# Designing an antibody against a BrnT family toxin

This site on a BrnT family toxin from Cysteiniphilum poses a mixed chemical problem: greasy side chains lie among acidic and basic ones, so a binder must cover the former without stranding the latter.

Target: MFEWDEKKNKQLKQERHISFEQIVTAIENGDLLAIDDNVNHPNQSILRVRIGDYVYSVATEQRNNNLRLITAYADRKQTKRFGGDTNA

Starting antibody Fv: VH: QVQLKQSGAELMKPGASVKISCKATGYTFRKYVMEWVKQRPGHGLEWIGEIYPGFGGTNYNEKFKGKATLTADTSSNTAYMQLSSLTSEDSAVYYCARGSLVVRGGLIVAKLDFWGQGTSVTVSS VL: DIQLTQSPASLSASVGETVTITCRASGNLSKYVAWYQQKQGKSPQLLVYNADNLQDGVPSRFSGSGSGTQYSLKINSLQPEDFGNYYCQHYRNQLFTFGGGTKLELK

Folding the sequences together gives this model.
């Protein structure tokens, strides 16, 4: 199961035009690209998720049988790394 | 049923290039990463790199940068690996394998669940 | 990069024995460990993923365990078809790493 703080979700919708619901949909559609360490928060993982033309970095933490989504942002370096369809 | 069918064995001269294909059937090609693995006789498995077919992104083991080039054609559901400037050290069996990275029941699942039959490359001296 | 060391490199055992193969890492693997079997002349086959999850179709005599930097594959009551090579594997940070392998031979 996925979980999150709805106040944070509303903040992401307003400030970054992204929601945790969109992130979950992308993951379920096969657009989870990588799982990386979060060097600043050893108990967290950073998921790299493709949504539209961008790769989003999603900080997560395992909570028993739930994956908690903490925050998300469009990641310029990861977007370039994965290239997308316009790699010509 | 998921199947990865690789191209046939190659006998090559030093300095040449070879392109190995891996045709996928039985699943949605763009939704899974394709991994490439090298196995020399008497040696273990060595990761070469990966490609995301629907996105075009690649990641390589640093050891294989400049040696291997990964591409994919979503219209034919086929992944490719090109090996350049062949030497005897490139003589090996090469595998493609489907990478599965999903979230199931709140757990992140990562595995190589289906493998091609392997392609033998022999570089003569 | 994380390095994986398998032990033993070679193991002789009889049908009916129980054996354990160990994979040790230079860093925390967070249970992102898989185990593969490769029989002579064949492709690797997935046995265990996420340290302790048995892949569908794999006999229940196979089990995985471990956490942190040390993981094990246990085979209870060896059968003739279990002899071959075994590899641990880790994936994280956009990198795959395989252990050096363990050859399991009939005594």

All structures and binding effects here are computed, not measured. Numbering is sequential along each chain, and each mutant is compared with the template, the best design so far.

## Heavy-chain N59->R / light-chain R92->H

Q: Heavy-chain N59 hydrogen-bonds to target R81; light-chain R92 meets target I35, D37 and S45. Would these substitutions make predicted binding worse or better?

A: Far worse, with no reliable pose. Placing arginine near target R81 while losing the salt bridge to D37 may be responsible.

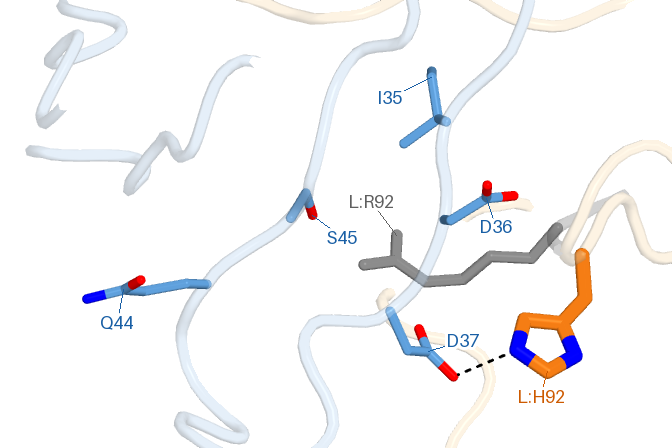
Light-chain R92->H near target I35, D37 and S45, with the old side chain gray, the new orange and target residues blue. Only one of the repeated predictions is pictured each time, with dashes for its possible hydrogen bonds; the discussion ignores those that don't recur across predictions.

## Heavy-chain G106->I / light-chain Y91->I

Q: The heavy-chain G106 backbone hydrogen-bonds to target Q62; light-chain Y91 rests against target I35. Is this pair likely to hurt binding?

A: Yes, severely, the prediction says. No dependable pose emerges; branched side chains may fit one or both positions poorly.

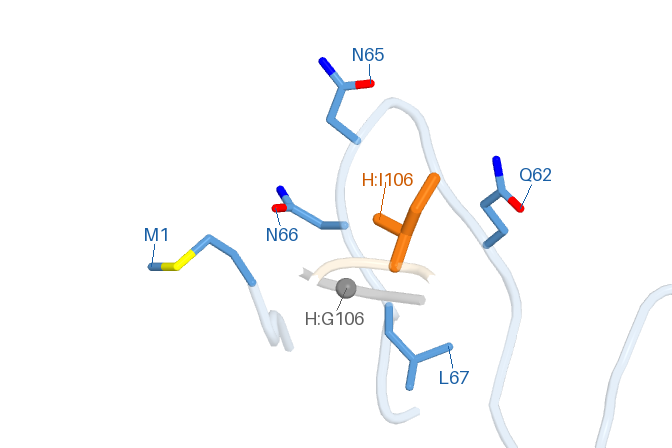
Heavy-chain G106->I near target Q62, N65 and N66.

## Heavy-chain F55->T / G106->L

Q: Heavy-chain F55 covers target L33, R50 and F82, while G106 bonds to target Q62. Does this mutant outperform the template?

A: No, it is predicted to underperform badly, and its placement is uncertain. Threonine may cover too little surface, or leucine may suit its polar surroundings poorly.

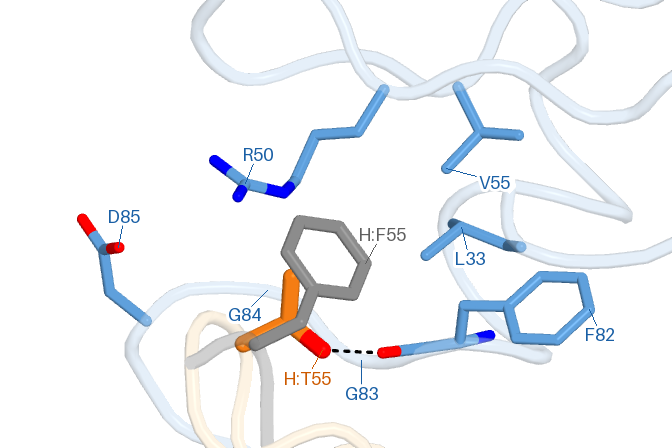
Heavy-chain F55->T near target L33, R50 and F82.

## Heavy-chain G105->L / G106->K

Q: Heavy-chain G105 grazes target M1 and N65, next to G106's bond with target Q62. Would replacing both weaken or strengthen predicted binding?

A: Weaken it greatly. With no trustworthy pose, crowding or lost loop flexibility is only a guess.

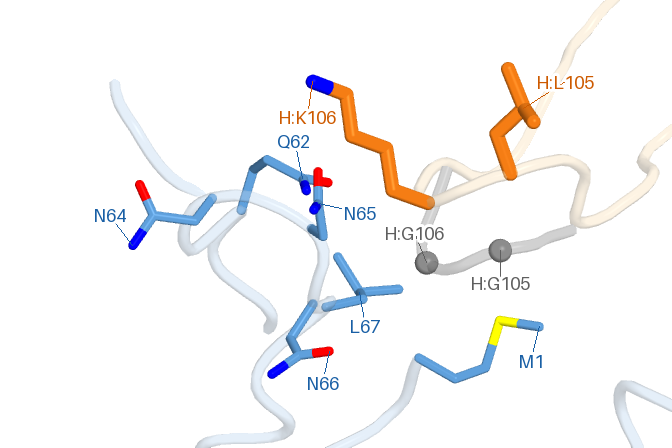
Heavy-chain G105->L / G106->K near target M1, Q62 and N65.

## Heavy-chain G54->K / G106->S

Q: Heavy-chain G54 makes no lasting contact; G106 bonds to target Q62. Are these substitutions likely to harm the interaction?

A: Yes, the predicted loss is large. Lysine pairs with target D31 but approaches positive R50, while serine meets target N65 and N66 without the Q62 bond. Repulsion and weakened anchoring, including lost light-chain contacts, may contribute.

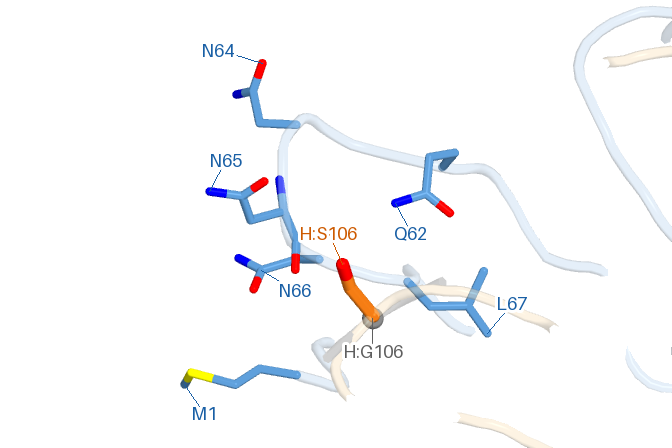
Heavy-chain G106->S near target Q62, N65 and N66.

## Heavy-chain G57->Y / N59->G / L101->V / light-chain Q94->V

Q: Heavy-chain G57 brushes target F82, N59 bonds to target R81, and L101 contacts target L32 and A34. Light-chain Q94 bonds to target D36, Q78 and R81. Does this mutant beat the template?

A: No, predicted binding falls. Tyrosine reaches target F82, but the pose shifts, heavy-chain V101 loses target A34, and heavy-chain G59 and light-chain V94 disengage. No single cause can be isolated.

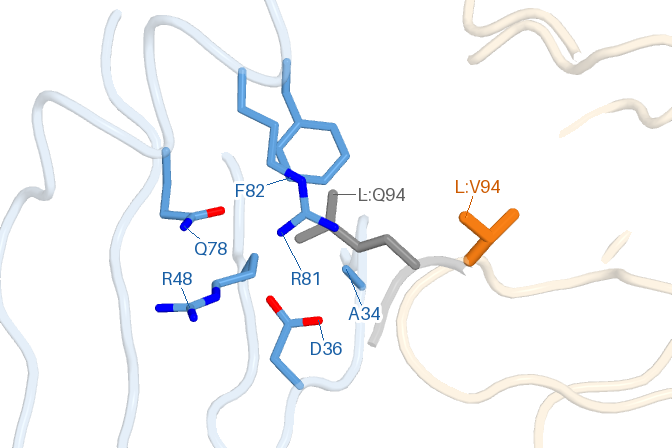
Light-chain Q94->V near target D36, Q78 and R81.

## Heavy-chain V33->L / V102->R

Q: Heavy-chain V33 has no stable contact, and V102 skims target L32. Would longer side chains make predicted binding worse or better?

A: Better, and this becomes the template. Leucine just reaches target L33, and arginine brushes target G30 and L32. Such faint contacts leave the gain unexplained.

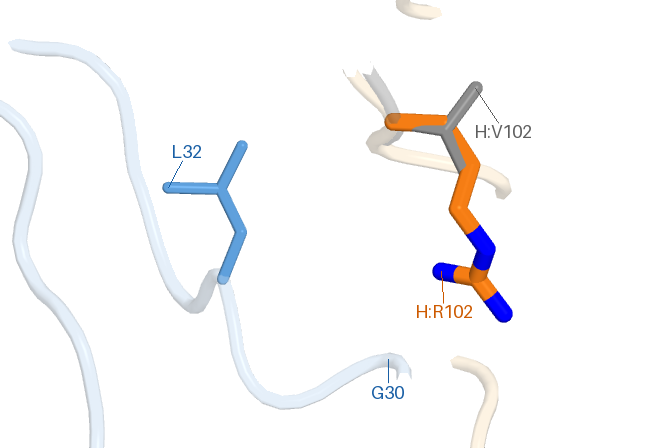
Heavy-chain V102->R near target G30 and L32.

## Heavy-chain F55->M / light-chain Q94->G

Q: Heavy-chain F55 now covers target L33, R50, D53, V55 and F82; light-chain Q94 bonds to target D36, Q78 and R81. Is changing both likely to hurt?

A: No, it is predicted to help, and both are kept. Methionine lies along target R50, D53, G83 and G84; glycine gives up glutamine's bonds. Heavy-chain K31 gains a salt bridge to target D31, and heavy-chain L33 meets target L33. Smaller or more flexible residues may let the antibody settle closer.

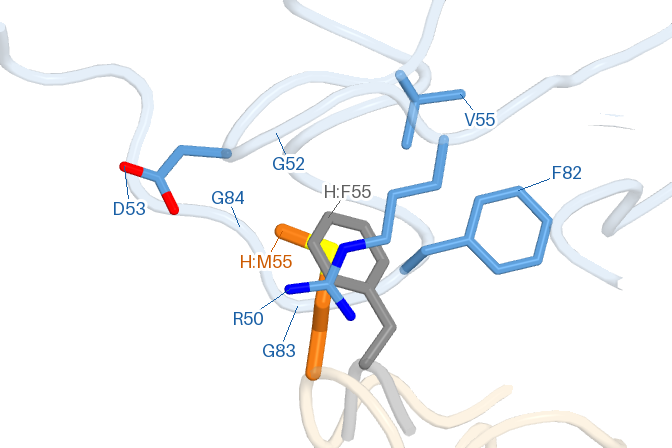
Heavy-chain F55->M near target R50, D53, G83 and G84.

## Heavy-chain M55->R / V103->L

Q: Heavy-chain M55 lies along target R50, D53, G83 and G84; V103 contacts target F2, I27 and L67. Does this mutant surpass the template?

A: No, it is predicted to fall far short. Arginine sits against target R50, suggesting repulsion, and leucine trades target L67 for E28. The salt bridge to target D31 also disappears.

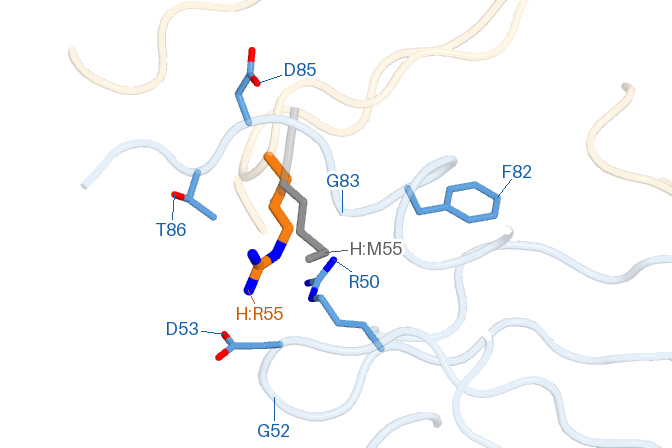
Heavy-chain M55->R near target R50 and D53.

## Heavy-chain L107->M / light-chain Y91->F

Q: Heavy-chain L107 grazes target Q62 and N64; light-chain Y91 rests against target I35. Would predicted binding fall or rise?

A: Neither, so the template stays. Methionine remains peripheral and phenylalanine keeps the I35 contact, suggesting that the hydroxyl is dispensable.

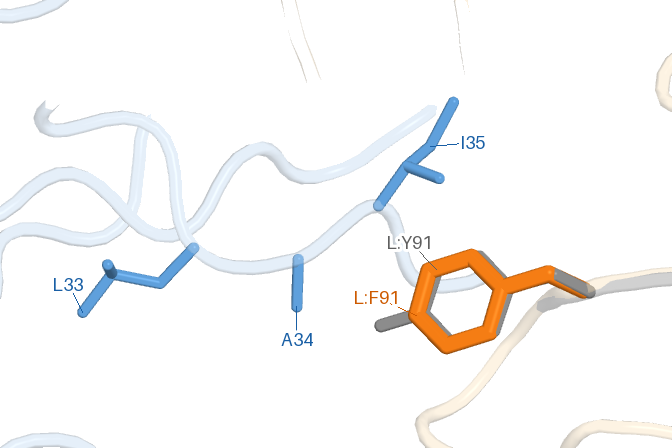
Light-chain Y91->F near target I35.

## Heavy-chain L107->Y / light-chain G94->S

Q: Heavy-chain L107 skims target Q62 and N64, and light-chain G94 skims target D36 and R81. Is adding hydroxyl groups likely to hurt?

A: Yes, predicted binding declines. Tyrosine bonds to target N64 and N65, and serine to target D36 and R81, but heavy-chain Y52 loses target R50 and heavy-chain L33 loses target L33. The new bonds may not repay those losses.

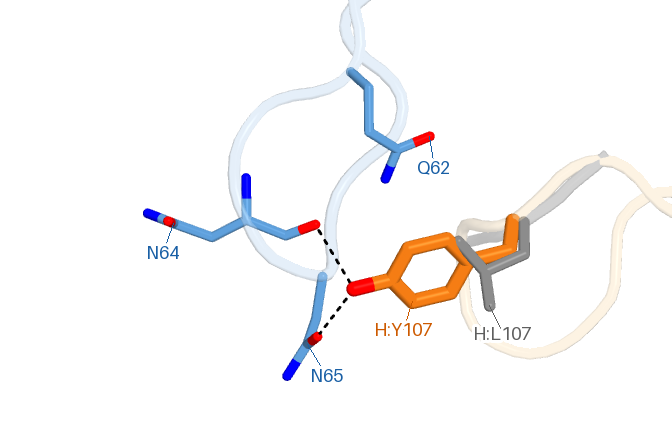
Heavy-chain L107->Y near target Q62, N64 and N65.

## Heavy-chain G106->N / light-chain Y32->F

Q: Heavy-chain G106 bonds to target Q62; light-chain Y32 contacts target I35. Does this mutant outdo the template?

A: No, predicted performance is on par, and the template stays. Asparagine keeps the backbone bond and adds bonds to target Q62 and N64; phenylalanine retains I35. Glycine therefore seems replaceable when the Q62 bond survives.

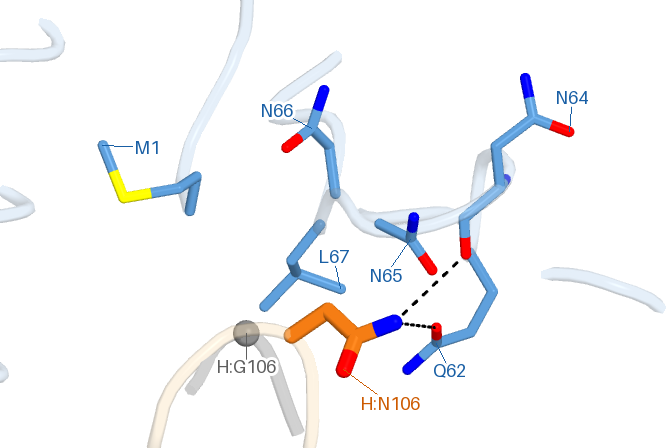
Heavy-chain G106->N near target Q62, N64 and N65.

## Heavy-chain Y52->K / R102->T

Q: Heavy-chain Y52 contacts target L33 and F82 and bonds to R50; heavy-chain R102 lies against target G30. Would predicted binding be worse or better?

A: Worse. Lysine keeps target L33 and bonds to G30's backbone but abandons R50 and F82. Threonine only brushes target I27 and L32, and the D31 salt bridge goes. Losing the ring's broad coverage plausibly contributes.

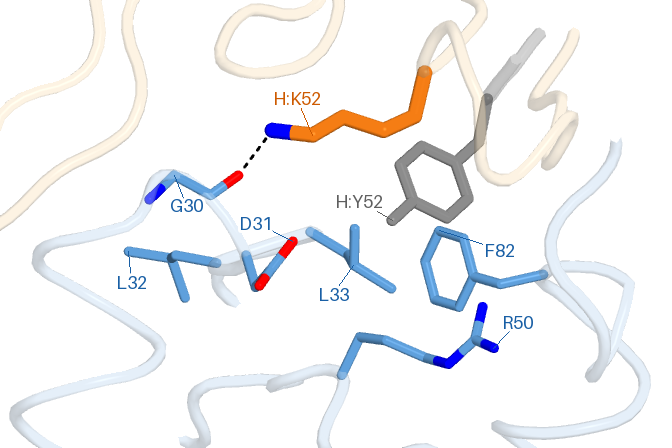
Heavy-chain Y52->K near target G30, L33, R50 and F82.

## Heavy-chain G99->F / L101->I / light-chain S30->K / R92->M

Q: Heavy-chain G99 and light-chain S30 lack stable contacts. Heavy-chain L101 covers target L32 through A34; light-chain R92 meets target I35, D37 and S45. Is this set likely to hurt binding?

A: No, it is predicted to help, and becomes the template. Isoleucine extends to target I35, phenylalanine grazes target L33, and methionine spans target I35 through D37. Lysine takes over the D37 salt bridge and bonds to target P42's backbone. Wider nonpolar coverage with the charge pairing preserved may explain the joint gain.

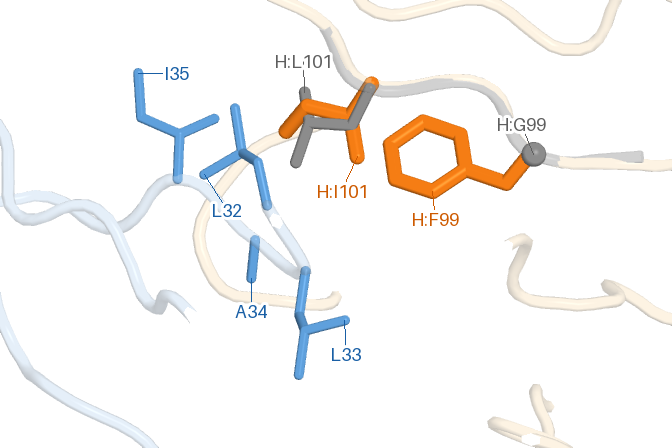
Heavy-chain G99->F / L101->I near target L32 through I35.

## Heavy-chain G54->S / light-chain G94->P

Q: The heavy-chain G54 backbone now bonds to target R50; light-chain G94 brushes target D36 and R81. Does this mutant outperform the template?

A: No, it is predicted to underperform. Serine still bonds to target R50, but proline disengages and light-chain N93 loses hydrogen bonds to target I35 and D37. Proline's rigidity may disturb its neighbor.

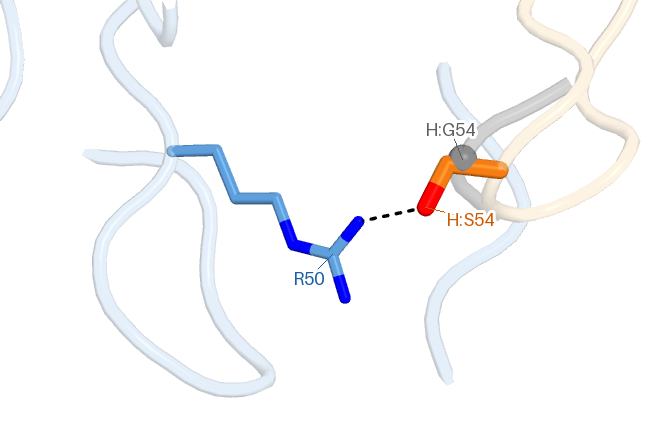
Heavy-chain G54->S near target R50.

## What this target wants

The best design carries heavy-chain V33->L / F55->M / G99->F / L101->I / V102->R and light-chain S30->K / R92->M / Q94->G. It is predicted to bind far better than the start, with a confidently modelled interface.

Final sequence: VH: QVQLKQSGAELMKPGASVKISCKATGYTFRKYLMEWVKQRPGHGLEWIGEIYPGMGGTNYNEKFKGKATLTADTSSNTAYMQLSSLTSEDSAVYYCARFSIRVRGGLIVAKLDFWGQGTSVTVSS VL: DIQLTQSPASLSASVGETVTITCRASGNLKKYVAWYQQKQGKSPQLLVYNADNLQDGVPSRFSGSGSGTQYSLKINSLQPEDFGNYYCQHYMNGLFTFGGGTKLELK

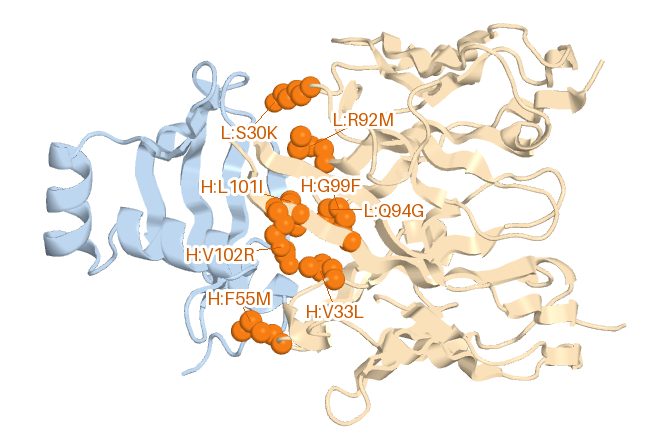
The final complex, with the target pale blue, the binder pale orange and substituted side chains as orange spheres.

The predictions favor nonpolar cover for target L32 through I35, supplied by heavy-chain L33, I101 and I108, light-chain M92, and aromatic rings at light-chain 32 and 91. Heavy-chain V103 covers target F2 and I27. Lysines at heavy-chain 31 and light-chain 30 complement target D31 and D37, while uncharged heavy-chain Y52 and M55 flank target R50.

They also favor preserving hydrogen bonds from light-chain N93 to target I35 and D37, and from glycine or asparagine at heavy-chain 106 to target Q62. Glycine fares best at heavy-chain 54 and light-chain 94.

Because substitutions came in groups, the cautions are inferences: avoid added positive charge near target R50 or R81, bulky aliphatic residues or lysine at heavy-chain 106, and new hydrogen bonds gained at the expense of existing packing.